The starting design is an antibody Fv set against a bacterial winged helix-turn-helix transcriptional regulator, with both chains reaching the target's helical stretch around residues 36–42 or the loops nearby.

Target sequence: MGIDHESSTPLYVQLAALLRAQIEDGTITKRLPSVKTLSQEHGVSHITAERALTTLKDAGLITPVIGKGYYVAGT

Starting design: VH: EVQLQESGPGLVQPSQSLSITCTVSGFSLTIFAVHWVRQSPGKGLEWLGVIYIDDATDYNAAFISRLSISKDNSKSQVFFKMNSLQTNDTAIYFCVRNLYISIYYPYWGQGTLVTVSA VL: DVLMTQTPLSLPVSLGDQASISCRSSQTLLDSDGNILLEWYLQKPGQSPKLLIYKASNRYSGVPDRFSGSGSGTDFTLKISRVEAADLGVYYCFQSIEFPYTFGGGTKLEIK

The two are predicted to dock like this:
């Protein structure tokens, strides 16, 4: 299951929802994939990938760690 | 079956523009990004740019002033345009799905030869 | 730009020989996720490049186990334990750590 530009839901919302599901099911436990990895794996621009991560950060689900990327909150 | 096929002009005169169409089948441009690569005697394989599923693009800085990539998702076509061609732009031009993905095989078109000659 | 330097330029072999091809990058290809963003491709005459190795050491599906990749940081090696006629062609290394993505200059594997 991936993300699809044909959907009426913005791509960054779709990607954020995918990542949230992976945090909730334990696929992601500590560090989230980088912007580069998200862009390469999902075929989205770096801007879209960054916006997905910012959405999760603003929701309190992940926290940036300088020089290391984003981590699941409380790890 | 995943396929990409390039269609280009073959011969272009110096200072003219190059237009190449990549027609894809077996996958959707709303789900996969497409990259462009060329192969020339002088420079070998060169990555030129990418168009993402969200229509954003990234270009090799050496080409950014003269390169434009666009697409029409409903026609399953990606369009490559490069201005101000010179003889050293003579190359085989490829469109490629997933050039850098570690667990997915990149699918390359067969390539189209473009010769720039007076 | 990340410079990818391959040696040798041409590698003449006899069938059944071991072959070793070097690729050196001008900066590390290790990303923040711990992946080494280095691939090897083989291009046979008249064909498009074909993926052999991804993430420096992983064989893509269907690639014979006589191909092996190794290395980390900036120094990478592709080895072929027993060269067959089907292995002849030009080998390229490729990095996707930063734009522009770049290929090595190629190593032609050919019969002595």
């Amino acid at each position: 299951m991936g993300i699809d530009h044909e959907s009426s839901t913005p791509l960054y919302v779709q990607l954020a929802a995918l990542l949230r599901a992976q945090i909730e099911d334990g696929t992601i436990t500590k560090r989230l994939p980088s912007v580069k990895t998200l862009s390469q794996e999902h075929g989205v621009s770096h801007i879209t990938a960054e916006r997905a991560l910012t959405t999760l950060k603003d929701a309190g689900l992940i926290t940036p760690v300088i020089g290391k990327g984003y981590y699941v909150a409380g790890t | 079956e995943v396929q990409l096929q390039e269609s280009g002009p073959g011969l272009v005169q110096p200072s003219q523009s190059l237009s190449i169409t990549c027609t894809v089948s077996g996958f959707s441009l709303t789900i996969f990004a497409v990259h462009w690569v060329r192969q020339s005697p002088g420079k070998g394989l060169e990555w030129l740019g990418v168009i993402y599923i969200d229509d954003a693009t990234d270009y090799n800085a050496a080409f950014i002033s003269r390169l434009s990539i666009s697409k029409d998702n409903s026609k399953s076509q990606v369009f490559f345009k490069m201005n101000s061609l010179q003889t050293n732009d003579t190359a085989i031009y490829f469109c490629v799905r997933n050039l850098y993905i570690s667990i997915y095989y990149p699918y390359w078109g067969q390539g189209t030869l473009v010769t720039v000659s007076a | 730009d990340v410079l990818m330097t391959q040696t040798p330029l041409s590698l003449p072999v006899s069938l059944g020989d071991q072959a070793s091809i070097s690729c050196r990058s001008s900066q590390t290809l290790l990303d923040s996720d711990g992946n080494i963003l280095l691939e090897w491709y083989l291009q046979k005459p008249g064909q498009s490049p074909k993926l052999l190795i991804y993430k420096a050491s992983n064989r893509y599906s269907g690639v014979p186990d006589r191909f092996s990749g190794s290395g980390s940081g900036t120094d990478f090696t592709l080895k072929i334990s027993r060269v067959e006629a089907a292995d002849l062609g030009v080998y390229y290394c490729f990095q996707s750590i930063e734009f522009p993505y770049t290929f090595g200059g190629g190593t032609k594997l050919e019969i002595k």

Numbering is sequential along each chain; binder residues are marked heavy or light, and unmarked ones are the target's. The heavy chain covers the N-terminal segment and the G43–S45 loop, the light chain meets R31 through T37, and both reach Q40. All structures and outcomes here are unverified computational predictions. Each candidate is built on, and compared with, the incumbent, the best design so far.

## Candidate 1

The mutations are heavy D54→W/light S32→Q/light D33→T. Heavy D54 hydrogen-bonds to S45 and T48 and touches L11. Light S32 bonds to R31 through its backbone, while light D33 salt-bridges R31 and hydrogen-bonds to S34 and T37. If these mutations are introduced, predicted binding weakens sharply. No reliable pose emerges, plausibly because two polar networks lose their aspartates at once.

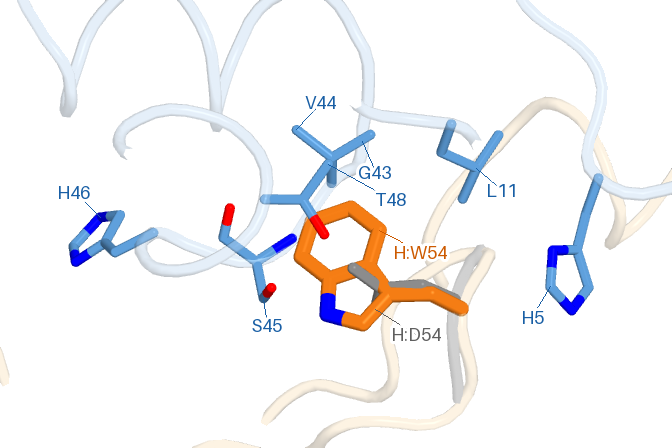
Heavy D54→W overlaid on the earlier pose near L11, S45 and T48, with the old side chain gray, the new orange and target residues blue. The close-ups each come from a single predicted structure, whose polar contacts are dashed; the text follows the consensus of the predictions, so the two can differ.

## Candidate 2

Heavy D54→K/heavy Y100→N/light I97→Y replaces the partner of S45 and T48, a ring against Q40, and a residue whose backbone bonds to K36. The variant shows a large loss of predicted affinity, and its placement is uncertain. Lysine cannot accept hydrogen bonds as aspartate does, though the other mutations may also contribute.

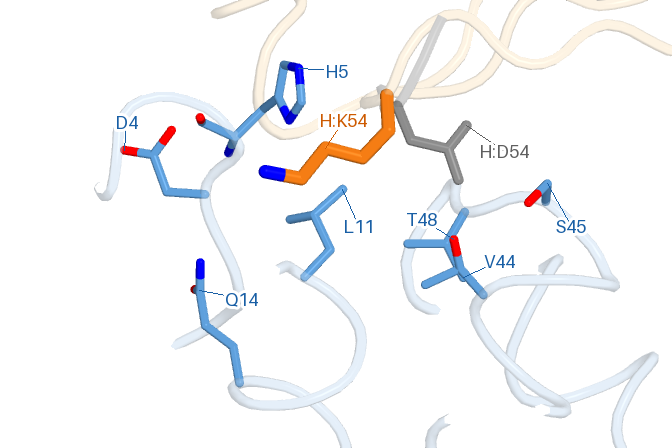
Heavy D54→K overlaid on the earlier pose near L11, S45 and T48.

## Candidate 3

In heavy Y52→G/heavy A56→Y/light Y101→F, the old residues respectively cover G43–S45, graze S45 and hydrogen-bond to Q40. Together, the mutations push predicted binding far downward. There is no dependable structure to inspect, but losing both the ring over the loop and the hydroxyl at Q40 could be costly.

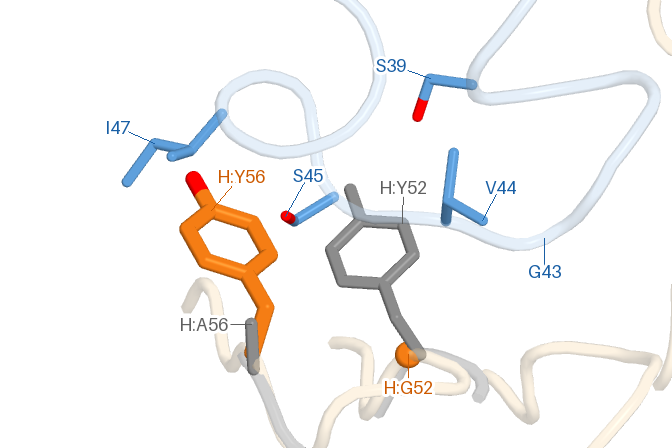
Heavy Y52→G/heavy A56→Y overlaid on the earlier pose beside G43, V44 and S45.

## Candidate 4

Next is heavy T30→P/heavy Y52→F/heavy Y100→D. Heavy T30 hydrogen-bonds to D4 and the H5 backbone and touches H5 and E6; the tyrosines lie against G43–S45 and Q40. Against the incumbent, this variant loses heavily on predicted affinity, with no trustworthy pose. An aspartate near acidic E41 may be unwelcome, but no mutation is isolated.

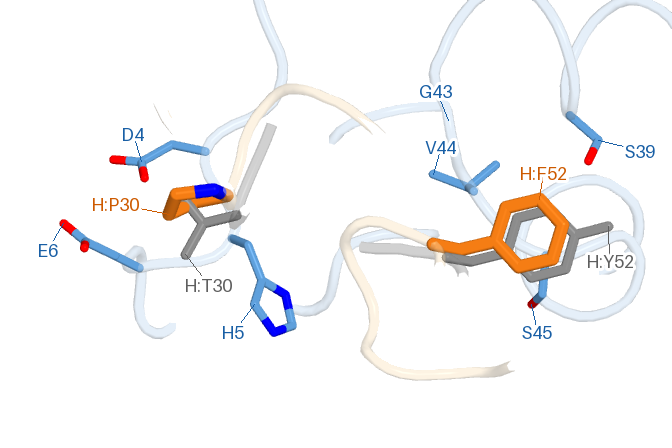
Heavy Y52→F/heavy T30→P near D4–E6 and G43–S45.

## Candidate 5

Heavy I53→Y changes a residue nestled among I3, L11, G43 and V44, with a backbone bond to G43. The prediction is a steep decline from the incumbent, and the model cannot settle on a pose. This largely hydrophobic niche probably fits a compact aliphatic side chain better than a long, polar-tipped ring.

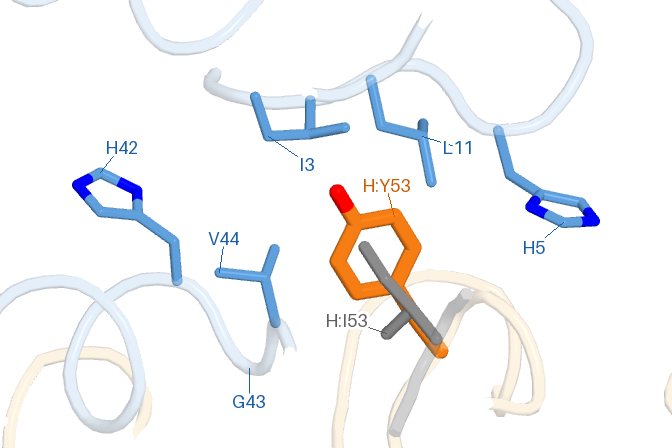
Heavy I53→Y among I3, L11, G43 and V44.

## Candidate 6

Heavy T30→F/light S96→Y/light I97→T alters the contact with D4–E6 and two residues whose backbones bond to Q40 and K36, respectively. With these mutations, binding is predicted to improve, and all three are carried forward.

Heavy F30 keeps only packing against H5. Both light-chain backbone bonds survive, and light Y96 adds side-chain contact with Q40. Elsewhere, heavy S102 meets E41 and heavy D54 leaves L11. The extra surface against Q40 may help, though credit cannot be divided.

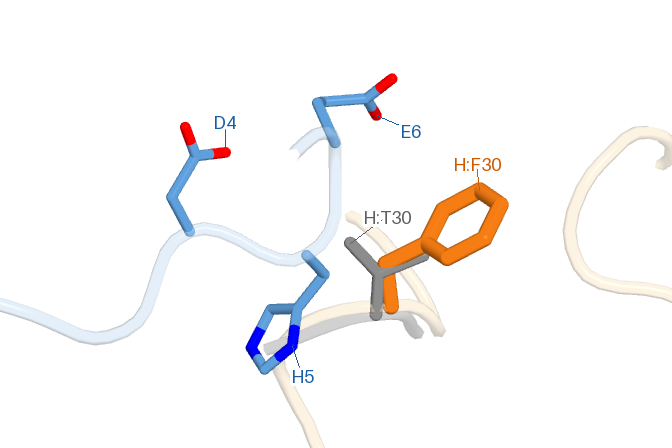
Heavy T30→F beside D4, H5 and E6.

## Candidate 7

Heavy F30→T/heavy I101→G/light T97→I reverts the residues at H5 and K36 and trims heavy I101, which touched E41 at the start but now has no steady contact. The result is a loss of predicted affinity.

Heavy T30 regains its hydrogen bonds, light I97 keeps the K36 bond, and heavy G101 bonds backbone to backbone with E41. However, heavy Y100 moves from Q40 to G2, heavy I103 takes up Q40, and heavy S102 leaves E41. The rearranged CDR-H3 may be responsible.

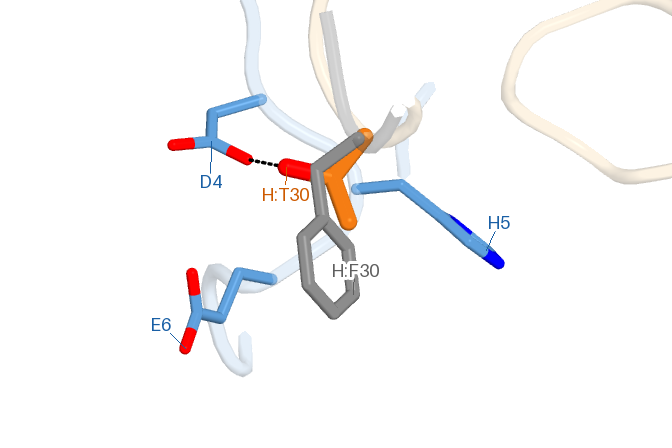
Heavy F30→T beside D4, H5 and E6.

## Candidate 8

Heavy I101→G now comes alone, removing a side chain with no steady target contact. It pushes predicted binding downward. The backbone bond to E41 appears again, while heavy Y100 loses Q40 and heavy S102 loses E41. Glycine's flexibility probably disturbs a loop that isoleucine helps to shape.

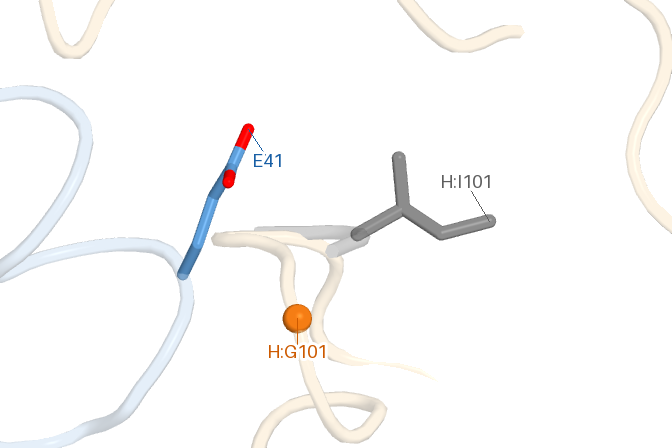
Heavy I101→G near E41, with the old binder overlaid on the new pose.

## Candidate 9

Light D31→N changes an aspartate that only brushes K36 and T37. Against the incumbent, it wins on predicted affinity and is kept. Light N31 hydrogen-bonds to T37, and light D33 gains packing there too. The amide can donate as well as accept hydrogen bonds, which may suit the threonine hydroxyl; removing a charge beside light D33 could also help.

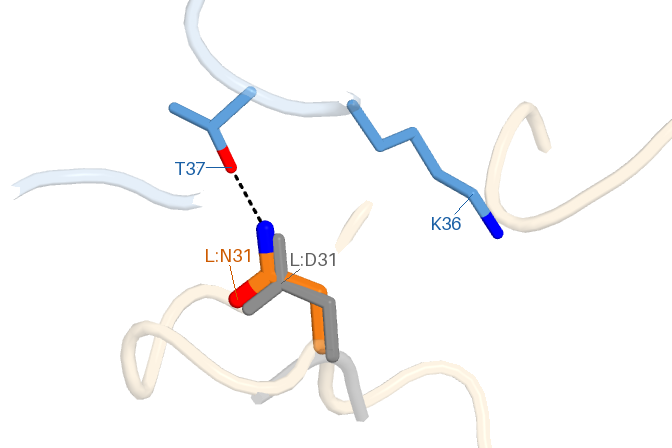
Light D31→N beside K36 and T37.

## Candidate 10

Heavy F30→T/heavy I101→G/light T97→I is applied to the new incumbent. Here heavy F30 touches H5 and E6 and bonds to the H5 backbone, heavy I101 has no steady partner, and light T97 bonds to K36. Predicted affinity declines.

The bond to D4 returns and heavy G101 bonds to E41, but heavy S102 and heavy I103 lose E41, and heavy Y100 loses Q40. A disturbed CDR-H3 is again the likely cause.

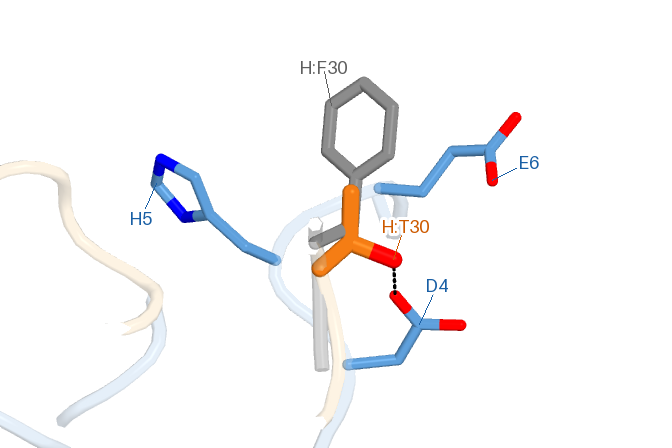
Heavy F30→T near D4, H5 and E6.

## Candidate 11

Heavy I101→G is also tried alone on this background, where the isoleucine still lacks steady contact. If it is introduced, binding is expected to weaken. Its backbone bond to E41 comes at the expense of heavy S102's packing and heavy I103's backbone bond there. A new hydrogen bond need not repay what the neighbors lose.

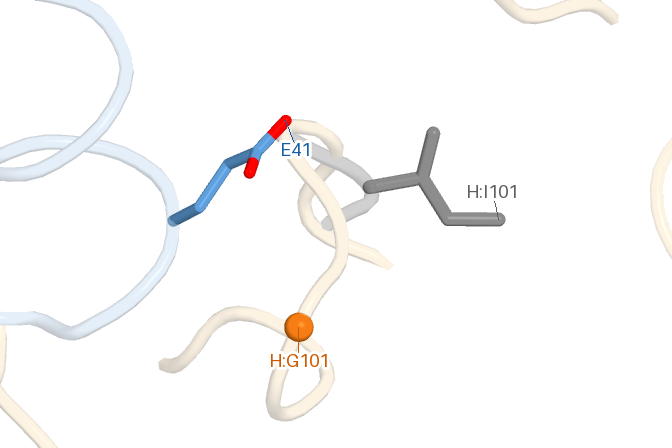
Heavy I101→G beside E41, with the old binder overlaid on the new pose.

## Candidate 12

Heavy D54→N/heavy Y100→F/light D33→Q touches the S45/T48 network, the ring at Q40, and the network around R31, S34 and T37. The variant suffers a large loss of predicted affinity and cannot be placed reliably. Although these substitutions look conservative, they neutralize both aspartates and rule out the R31 salt bridge, which may explain the drop.

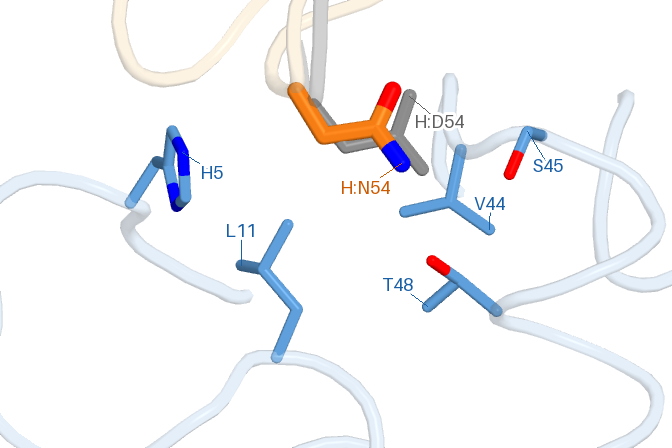
Heavy D54→N overlaid on the earlier pose near S45 and T48.

## Candidate 13

In heavy F30→T/heavy F32→G/light Y96→F, the first residue lies against H5 and E6, the second has no steady contact, and the third meets Q40. The combination pushes predicted binding upward and becomes the incumbent.

Heavy T30 recovers its bond to D4, heavy G32 makes no steady contact, and light F96 keeps both interactions with Q40, so the hydroxyl seems dispensable. The D4 bond also returned in candidates that lost, so contacts alone do not explain the gain.

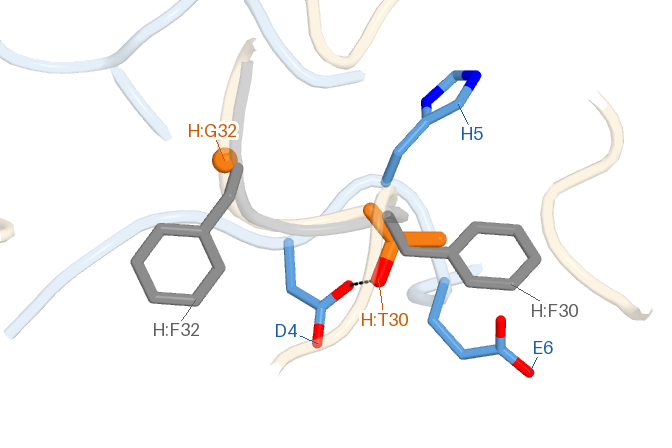
Heavy F30→T/heavy F32→G near D4, H5 and E6.

## Candidate 14

Heavy Y100→R/heavy S102→K/light D33→Y replaces residues against Q40 and E41, along with the salt-bridge partner of R31. Against the incumbent, the variant loses badly on predicted affinity, and no credible pose results. Any attraction to E41 apparently fails to offset the added bulk and lost aspartate.

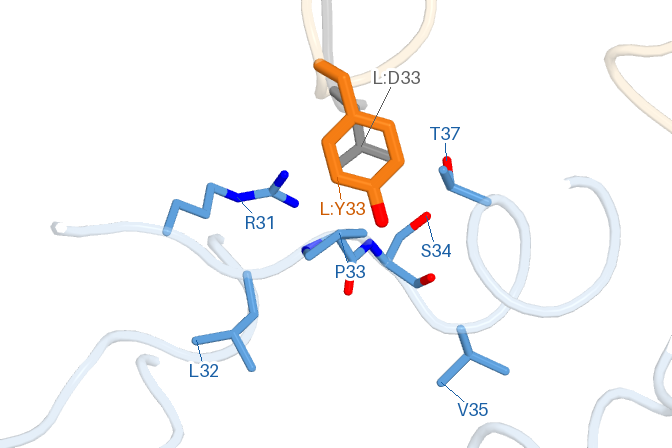
Light D33→Y overlaid on the earlier pose near R31, S34 and T37.

## Candidate 15

Light D33→K/light L37→F/light F96→R changes the anchor at R31, S34 and T37, a leucine grazing Q40, and the ring against Q40. The prediction is a severe decline, with the binder's position unresolved. New positive charges near R31 and K36 could repel the target.

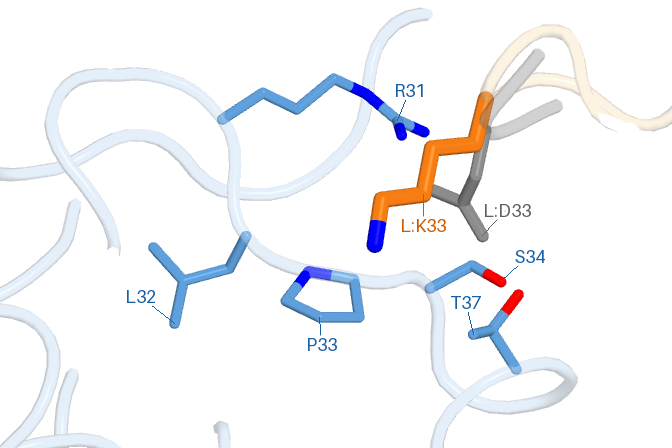
Light D33→K overlaid on the earlier pose near R31, S34 and T37.

## Candidate 16

Heavy T30→P alone removes the threonine that bonds to D4 and H5 and touches E6. If it is introduced, predicted binding stays about the same, and the incumbent stands.

Proline only rests against H5. Heavy I31 leaves D4, heavy I53 trades I3 and V44 for H5, and heavy I103 gains contact with H42. The threonine's hydrogen bonds thus seem replaceable, hinting that candidate 4 suffered from its other mutations.

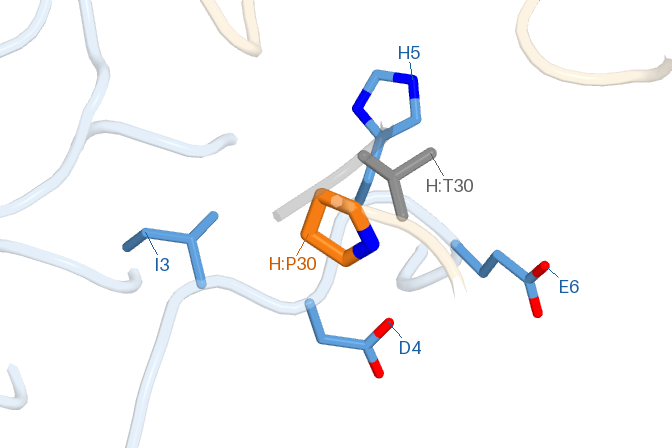
Heavy T30→P beside I3, D4, H5 and E6.

## Candidate 17

Light D33→W singles out the aspartate that engages R31, S34 and T37. The variant shows a loss of predicted affinity. Tryptophan lies against P33, T37 and E41, and light S32 shifts from R31 to S34 and T37, while light N31 loses T37 and heavy I103 loses E41. The added packing probably cannot replace the salt bridge and hydrogen bonds.

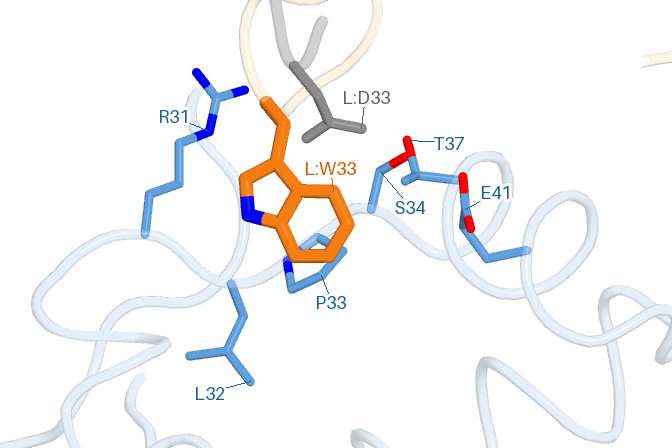
Light D33→W among R31, P33, S34, T37 and E41.

## What the target wants

The best design overall is candidate 13, which differs from the start by heavy F32→G/light D31→N/light S96→F/light I97→T. It has a confidently modelled interface and far better predicted binding than the start.

Final design: VH: EVQLQESGPGLVQPSQSLSITCTVSGFSLTIGAVHWVRQSPGKGLEWLGVIYIDDATDYNAAFISRLSISKDNSKSQVFFKMNSLQTNDTAIYFCVRNLYISIYYPYWGQGTLVTVSA VL: DVLMTQTPLSLPVSLGDQASISCRSSQTLLNSDGNILLEWYLQKPGQSPKLLIYKASNRYSGVPDRFSGSGSGTDFTLKISRVEAADLGVYYCFQFTEFPYTFGGGTKLEIK

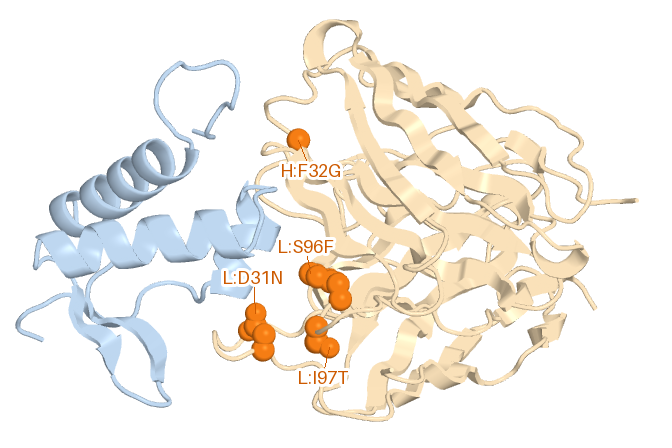
The final complex, with the target pale blue, the binder pale orange and side chains differing from the start as orange spheres.

The predictions favor a polar grip on R31, S34 and T37, with aspartate at light 33 and asparagine at light 31. At G43–S45, they favor compact isoleucine at heavy 53, flanked by heavy Y52 and by heavy D54 bonding to S45 and T48, although those two were only changed in combinations.

Around Q40, the favored design offers rings at light 96 and heavy 100 and keeps heavy I101, which seems to position its neighbors against E41. Light 97 holds K36 through its backbone with either threonine or isoleucine, and heavy 30 tolerates threonine or proline.

The predictions argue against tyrosine at heavy 53, glycine at heavy 101, tryptophan at light 33, and combinations that remove either anchoring aspartate.